The target is a phage gp6-like head-tail connector protein from Chryseobacterium, and the sequence used may represent just one domain of it.

Target sequence: MANSYNHVLSVDEVKRYLRLEPEFIDDDPDLERMIASAFGYIEKQTNHIFRPQDRTYRKSYSDNINIYDYPVNTTVFPDNAVPLHYPGFIRFCNQDSITVNVGYTSKEGAPAELIECALQMIKVFYYEAEKNVNTTLLPENVKQIIDTNRRFIIC

Starting binder, a 70-residue minibinder: MEDIIKLLEIAVKIVIRRKDPKNARIRIKFIDDFMEELKSKGELSEEDEKKLKEFKKEVEKVLKEVEASQ

Predicted complex (target, then binder):
Amino acid sequence: MANSYNHVLSVDEVKRYLRLEPEFIDDDPDLERMIASAFGYIEKQTNHIFRPQDRTYRKSYSDNINIYDYPVNTTVFPDNAVPLHYPGFIRFCNQDSITVNVGYTSKEGAPAELIECALQMIKVFYYEAEKNVNTTLLPENVKQIIDTNRRFIIC
Amino acid sequence: MEDIIKLLEIAVKIVIRRKDPKNARIRIKFIDDFMEELKSKGELSEEDEKKLKEFKKEVEKVLKEVEASQ
């Protein structure tokens, strides 16, 4: 099964980070799943999306559609869909739903510090007992980087 | 949360496959610490707690089997 995040973090890159031999392929399927789960976590915590995808957003009890996911790659909208750009989100007011493409299309466009967070998360869960790291669930710097990159309303 | 539990599930699978008693003890401690952290935040659902306890039980079984064969 192909790694959906290969354009930002490959299994080979993870293996180099973990100091695994390139020829050791026994854990490659598990590492692929770890990559997906690590980015899934980061995406949900920050709204930075690392796999280009179409998402459909529907208005809530308010009459507005707010899109916090980033980046939004779609630039051409239906005639009645006028994007209002705010810090941290894009708003549509006169739509019941809107579909846009979101997600970094390249490693160069993606925040390197969030890719590093994914690597550190994988290391915590993959690592056999060479390092006795038993203090917290996630490293403190991972938590800080995620907090700094959250896309929320600043008002 | 779902993603962290998936990462832990994979880690448990690796412990079971490798049967390394040191890693098994590390994962047991990790699971206990994770549940304690979630309880302190009021974020531990009954469903998630059940899953985490099952992971711990599986790792404890492996540790018991490895130690019995020594």

The site comprised helical stretches of the target, mainly Asp26 to Lys44 and Met121 to Glu130, and nearby loop residues such as Phe24 and Leu137. The binder faced it with its first two helices. All structures and binding outcomes here came from computation, with no experiment behind them.

Each mutant was built on the incumbent, the best design up to that point, and compared with it. Substitutions are always in the binder, and target residues are labelled as such.

## Mutant 1

Ile14→Ser + Glu37→Asp lowered predicted affinity sharply. Ile14, in helix 1, had packed against target Tyr126, whereas the small, polar serine kept no steady contact. In helix 2, Glu37 had only grazed target Leu137, and aspartate lost that touch. The missing hydrophobic contact at position 14 was the likelier cause, though it was not tested alone.

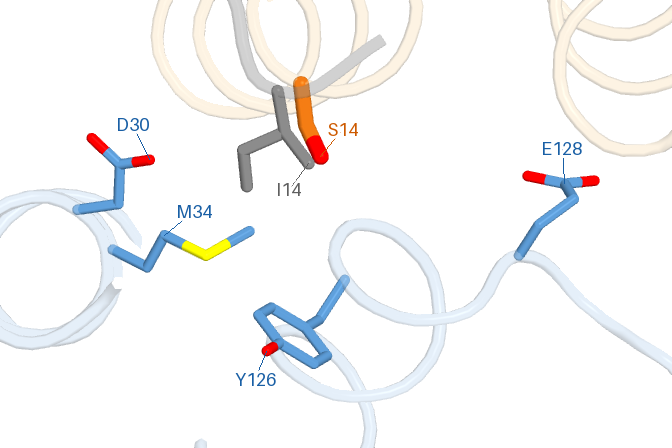
Ile14→Ser near target Met34 and Tyr126, with the old side chain in gray, the new one in orange and target residues in blue. In every panel, a dashed line is a polar contact in that particular model; only those that persist from model to model count as bonds in the text.

## Mutant 2

Leu7→Lys + Asp33→His + Phe34→His was expected to be a much weaker binder. The complex could not be modelled reliably, leaving only the old contacts as a guide. Leu7 had nestled among target Met34, Ser37 and Phe125, Phe34 had rested on target Leu137, and Asp33 had brushed target Asn134. Replacing two hydrophobic contacts with charged or polar groups plausibly undermined the interface.

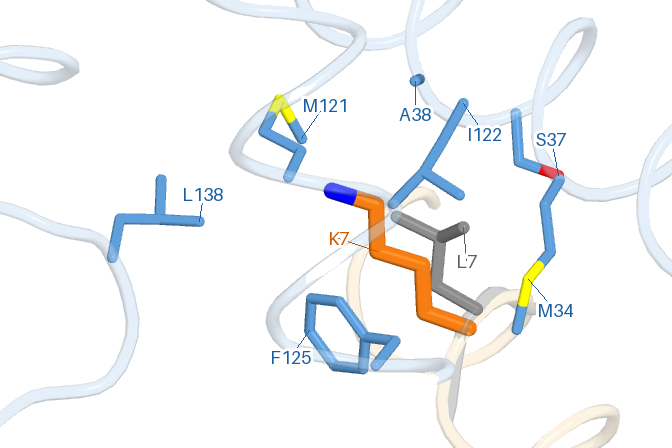
Leu7→Lys, overlaid on the earlier design's pose, among target Met34, Ser37 and Phe125.

## Mutant 3

With Asp3→Arg + Lys22→Leu, predicted affinity fell steeply. Asp3, early in helix 1, had formed a salt bridge with target Lys44 and a hydrogen bond to the backbone of target Tyr41. Arginine still packed in this area but made neither bond, and a few new contacts from helix 2 did not compensate. Position 22 had no steady contact in either form, which pointed to the charge reversal as the problem.

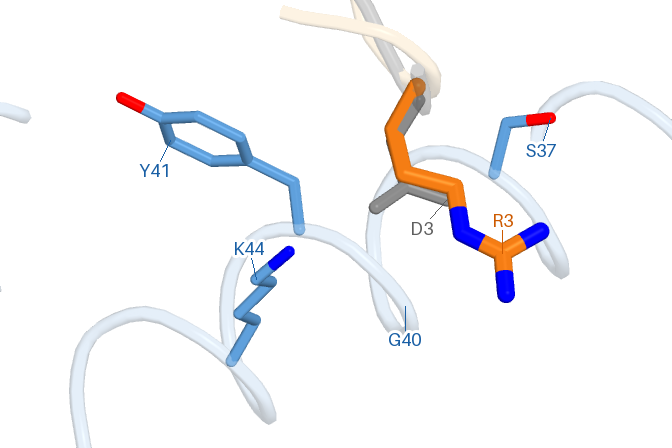
Asp3→Arg beside target Gly40, Tyr41 and Lys44.

## Mutant 4

Leu8→Asn + Ala11→Tyr + Asn23→Pro brought a large fall in predicted affinity, and no dependable binding arrangement emerged. Leu8 and Ala11 had both lain against target Phe125, and Asn23 against target Glu128. Asparagine may have been too polar for the aromatic ring, tyrosine too bulky for an alanine's space, or proline disruptive to helix 2.

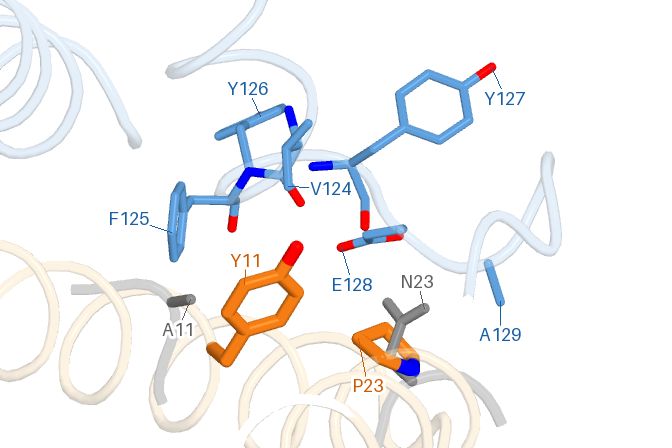
Ala11→Tyr and Asn23→Pro, superimposed on the earlier pose, near target Phe125 and Glu128.

## Mutant 5

Arg27→Leu + Glu37→Gln was expected to be a weaker binder. From helix 2, Arg27 had packed on target Phe125 and hydrogen-bonded to the backbone of target Val124, Phe125 and Tyr127. Leucine has no side-chain donors and made no lasting contact, which probably contributed to the fall. Gln37 remained marginal, near target Thr136 and Leu137, while binder Arg18 gained a hydrogen bond to target Tyr126.

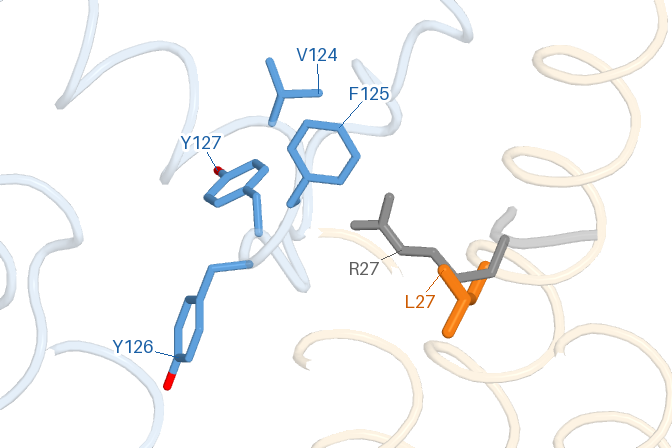
Arg27→Leu alongside target Val124 to Tyr127.

## Mutant 6

Predicted affinity dropped heavily with Arg17→Met + Arg27→Glu + Phe30→Tyr, and the binder's placement became uncertain. Methionine could not reproduce the salt bridges from Arg17 to target Asp27 and Asp30, nor could glutamate donate Arg27's hydrogen bonds. Tyrosine added a hydroxyl where Phe30 had met target Phe125 and Leu137. Any of these could have contributed.

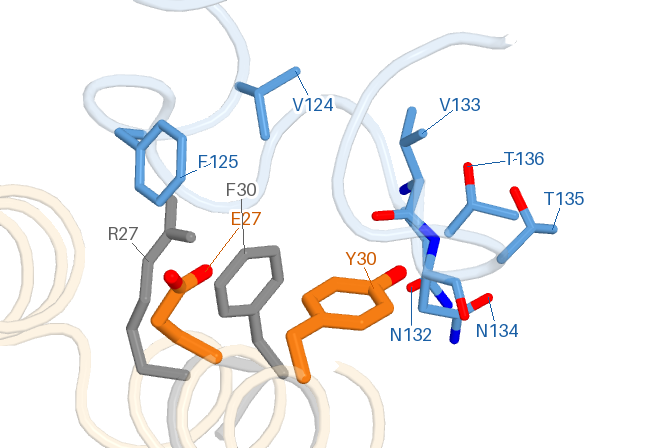
Arg27→Glu and Phe30→Tyr, placed on the earlier pose, near target Val124, Phe125 and Asn132 to Thr136.

## Mutant 7

Glu9→Asp + Ala11→Phe + Arg18→Asn was expected to be a far weaker binder, and it yielded no trustworthy model of the complex. Glu9 had lacked a steady contact, but Arg18 had packed on target Phe24 and paired with target Asp27, a salt bridge unavailable to asparagine. As in mutant 4, a large ring replaced Ala11, suggesting limited room beside target Phe125, although neither mutant isolated that effect.

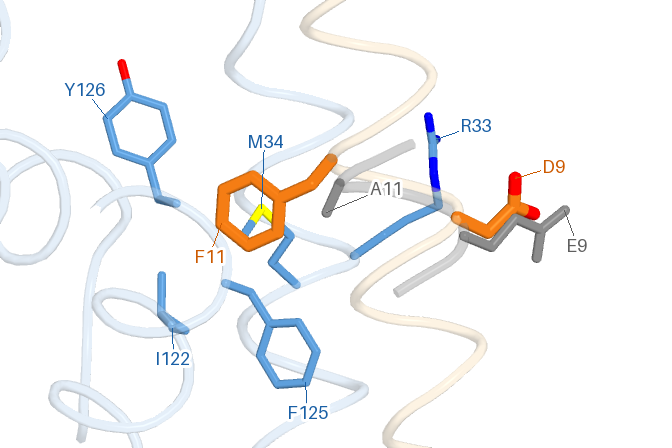
Ala11→Phe and Glu9→Asp with target Arg33, Met34, Phe125 and Tyr126.

## Mutant 8

Arg17→Lys + Asp33→Glu left predicted affinity essentially unchanged, and the incumbent stayed. Lysine preserved the salt bridges to target Asp27 and Asp30, while Glu33 skimmed target Asn134 just as aspartate had. Position 17 apparently needed a long, positively charged side chain rather than arginine specifically.

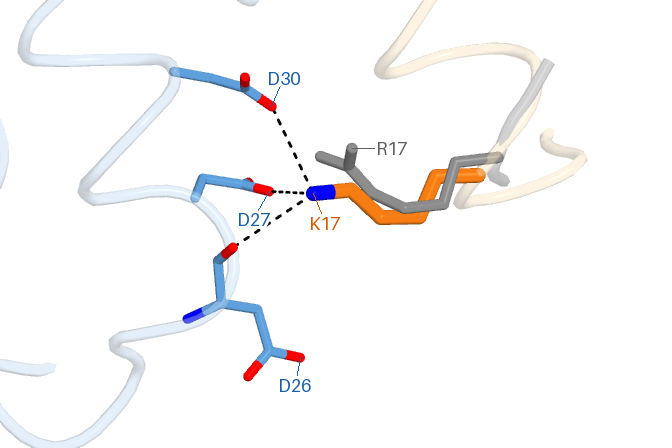
Arg17→Lys facing target Asp26, Asp27 and Asp30.

## Mutant 9

For Asn23→His + Arg27→Leu, predicted affinity fell. Histidine packed on target Tyr127, where asparagine had packed on target Glu128. Leu27 again lost the arginine's backbone hydrogen bonds and packing. The parallel with mutant 5 suggested that this loss was costly when too little offset it.

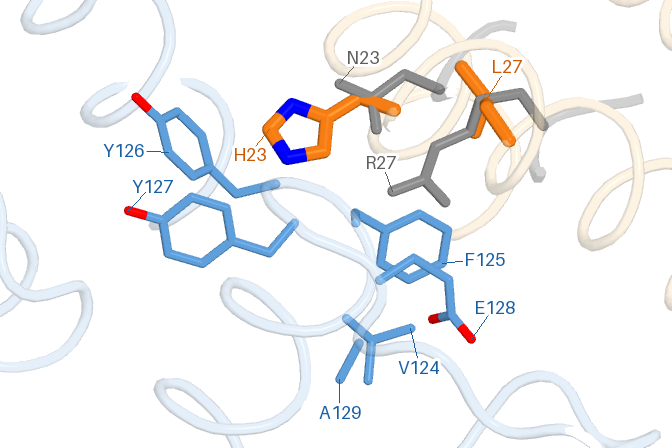
Arg27→Leu and Asn23→His next to target Val124 to Ala129.

## Mutant 10

Leu8→Phe + Asn23→Ser + Arg27→Leu held predicted affinity about level and was not kept. Leu27 made no steady contact, and binder Ala11 lost its packing on target Phe125. However, Phe8 reached target Leu137 as well as Phe125, and Ser23 hydrogen-bonded to the backbone of target Ala129. Binder Glu9 and Glu37 also formed salt bridges with target Arg33 and Lys143, respectively. Together these gains may have balanced the missing arginine.

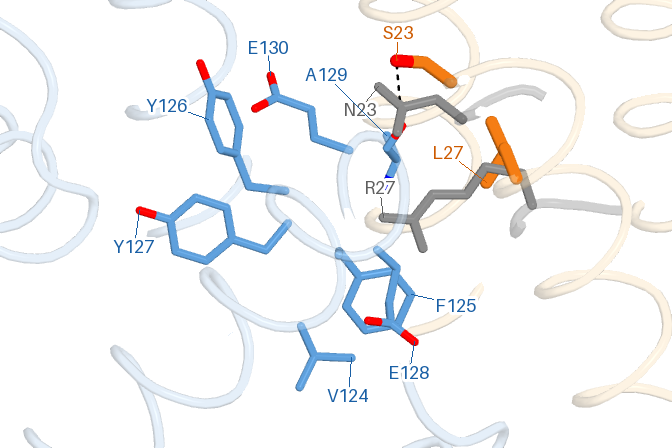
Arg27→Leu and Asn23→Ser along target Val124 to Glu130.

## Mutant 11

Arg17→His + Arg18→Thr was expected to bind more weakly. The two arginines had engaged target Asp27, with Arg17 also pairing with target Asp30 and Arg18 packing on target Phe24. Neither replacement held a steady contact. Histidine and threonine are shorter and largely uncharged, so they were probably poor partners for this acidic patch.

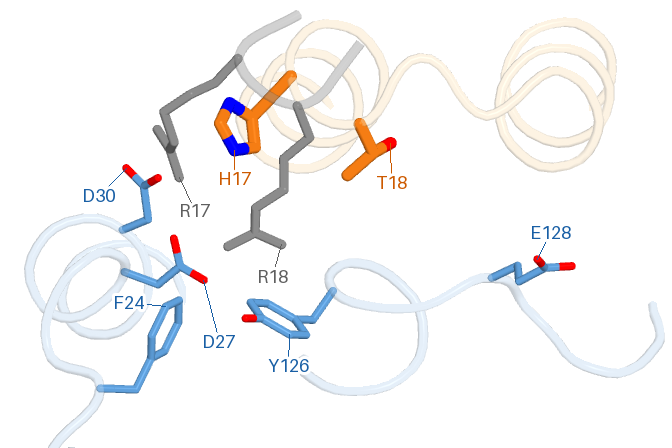
Arg17→His and Arg18→Thr opposite target Phe24, Asp27 and Asp30.

## Mutant 12

Met1→Ser + Lys13→Asp raised predicted affinity, and this mutant became the incumbent. Lys13, in helix 1, had formed a salt bridge with target Asp30 but sat close to the like charge of target Arg33. Aspartate paired with that arginine instead. Binder Glu2 also gained a salt bridge to target Lys44, while position 1 made no steady contact before or after. The better charge match with target Arg33 was a plausible explanation.

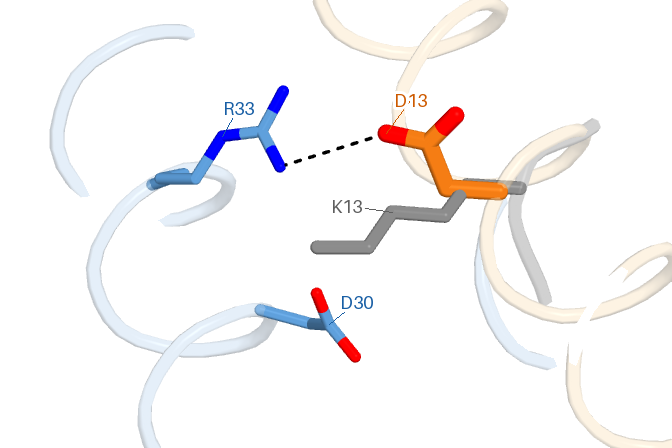
Lys13→Asp beside target Asp30 and Arg33.

## Mutant 13

Predicted affinity hardly moved with Arg27→Leu + Phe30→Val + Phe34→Tyr, so the incumbent remained. Leu27 gave up the backbone hydrogen bonds and only grazed target Glu128. Val30 lost the packing on target Phe125 and lay at the fringe of target Lys131 and Leu137, while Tyr34 still packed on target Leu137. The contacts did not explain why these losses were tolerated.

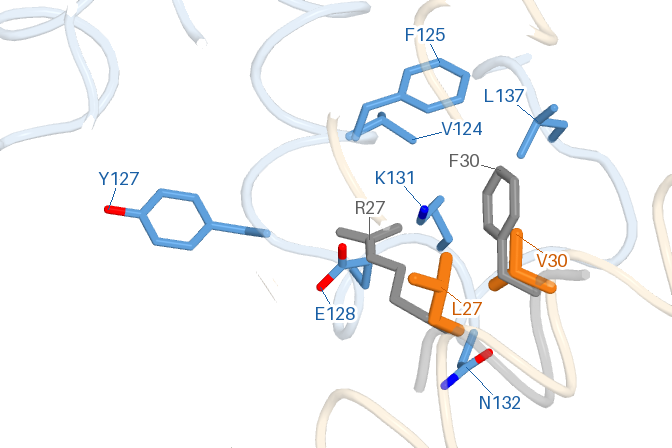
Arg27→Leu and Phe30→Val near target Phe125, Glu128, Lys131 and Leu137.

## Mutant 14

Ser1→Met + Ile4→Leu was expected to bind about as well as the incumbent and was set aside. Leu4 retained the packing on target Tyr41 and Phe125 but lost isoleucine's contact with target Leu138. Position 1 stayed clear of the target, and the salt bridge from binder Glu2 disappeared. Either branched hydrophobic residue seemed acceptable at position 4.

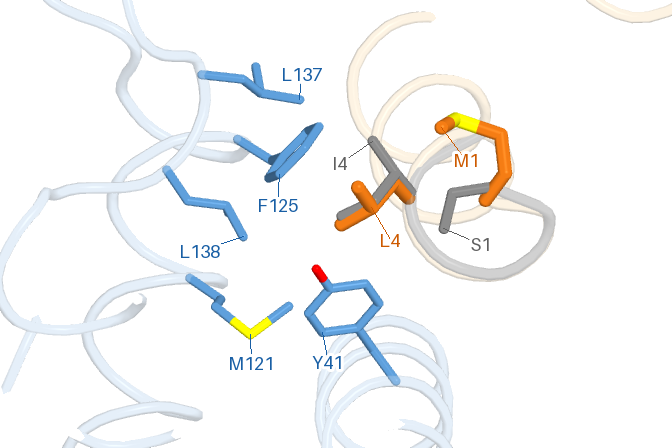
Ile4→Leu and Ser1→Met with target Tyr41, Phe125 and Leu138.

## Mutant 15

Ile4→Leu + Asn23→His + Ile26→Asn was expected to be a stronger binder and took over as the incumbent. In helix 2, Ile26 had packed on target Glu128, whereas asparagine packed on target Ala129 and hydrogen-bonded to its backbone. His23 remained peripheral, close to target Ala129 and Glu130, and Leu4 behaved as in mutant 14.

The gain came even though binder Arg27 lost some contacts and binder Lys41 approached the like charge of target Lys143. Asn26 was the most plausible contributor, since an amide can satisfy exposed backbone as isoleucine cannot, but it was never tested alone.

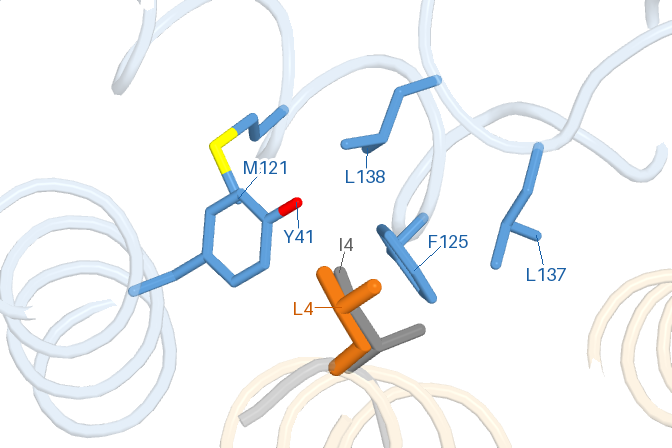
Ile4→Leu among target Tyr41, Phe125 and Leu138.

## Mutant 16

With Leu4→Ile + Leu7→Glu + Phe34→Gly, predicted affinity plunged, and no reliable complex was obtained. Isoleucine had already been accommodated at position 4, making the other substitutions more suspect. Glutamate put a charge where Leu7 had packed on target Met34 and Phe125. Glycine removed the ring that had covered target Phe125 and Leu137, and may also have destabilized helix 2.

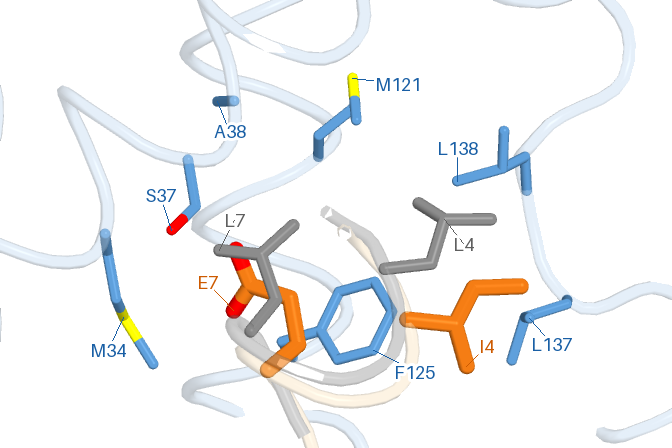
Leu7→Glu and Leu4→Ile, overlaid on the earlier pose, with target Met34, Ser37 and Phe125.

## Mutant 17

Lys6→Arg + Leu8→Ile + Phe34→Tyr made no appreciable difference to predicted affinity and was not adopted. Arg6 touched target Ser37 more lightly than lysine had, and Ile8 maintained the packing on target Phe125. Tyr34 kept target Leu137 but no longer packed on target Phe125. These conservative changes largely preserved each position's chemistry, which probably explained the tolerance.

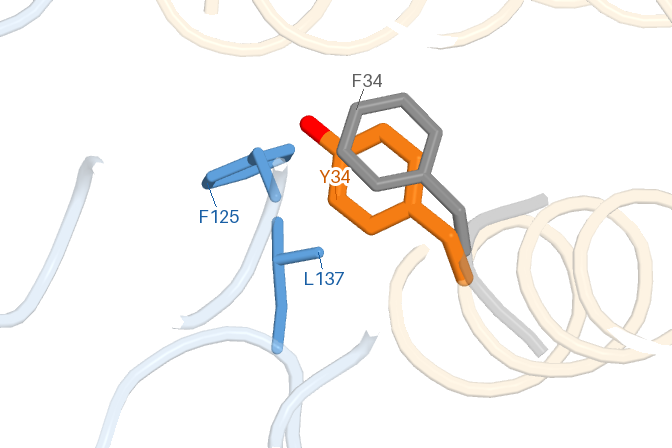
Phe34→Tyr beside target Phe125 and Leu137.

## The resulting design

Mutant 15 was the best overall, carrying Met1→Ser + Ile4→Leu + Lys13→Asp + Asn23→His + Ile26→Asn relative to the start. Its interface was modelled with confidence, and it was expected to be a much stronger binder than the starting design.

Final sequence: SEDLIKLLEIAVDIVIRRKDPKHARNRIKFIDDFMEELKSKGELSEEDEKKLKEFKKEVEKVLKEVEASQ

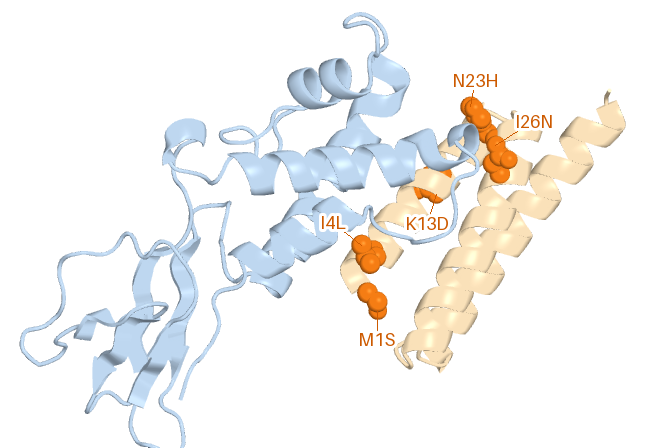
The whole final complex, with the target in pale blue, the binder in pale orange and side chains that differ from the start as orange spheres.

## What the target wants from a binder

The predictions favored hydrophobic cover for target Phe125 and its neighbours: leucine or isoleucine at binder position 4, leucine at 7, a sizeable nonpolar residue at 8, isoleucine at 10 and 14, and an aromatic ring at 34. Phe30 added packing but appeared replaceable.

Around this core, they favored matched charges: Asp3 for target Lys44, Asp13 for target Arg33, and arginine or lysine at 17, together with Arg18, for target Asp27 and Asp30. Hydrogen bonds to the target backbone from Asn26 and Arg27 completed the interface, although Arg27 was dispensable in some combinations.

The changes to avoid, all inferred from combined substitutions, were a charge at binder position 7, a large ring at 11, a small polar residue at 14, a positive charge at 3, and the joint loss of positive charge at 17 and 18.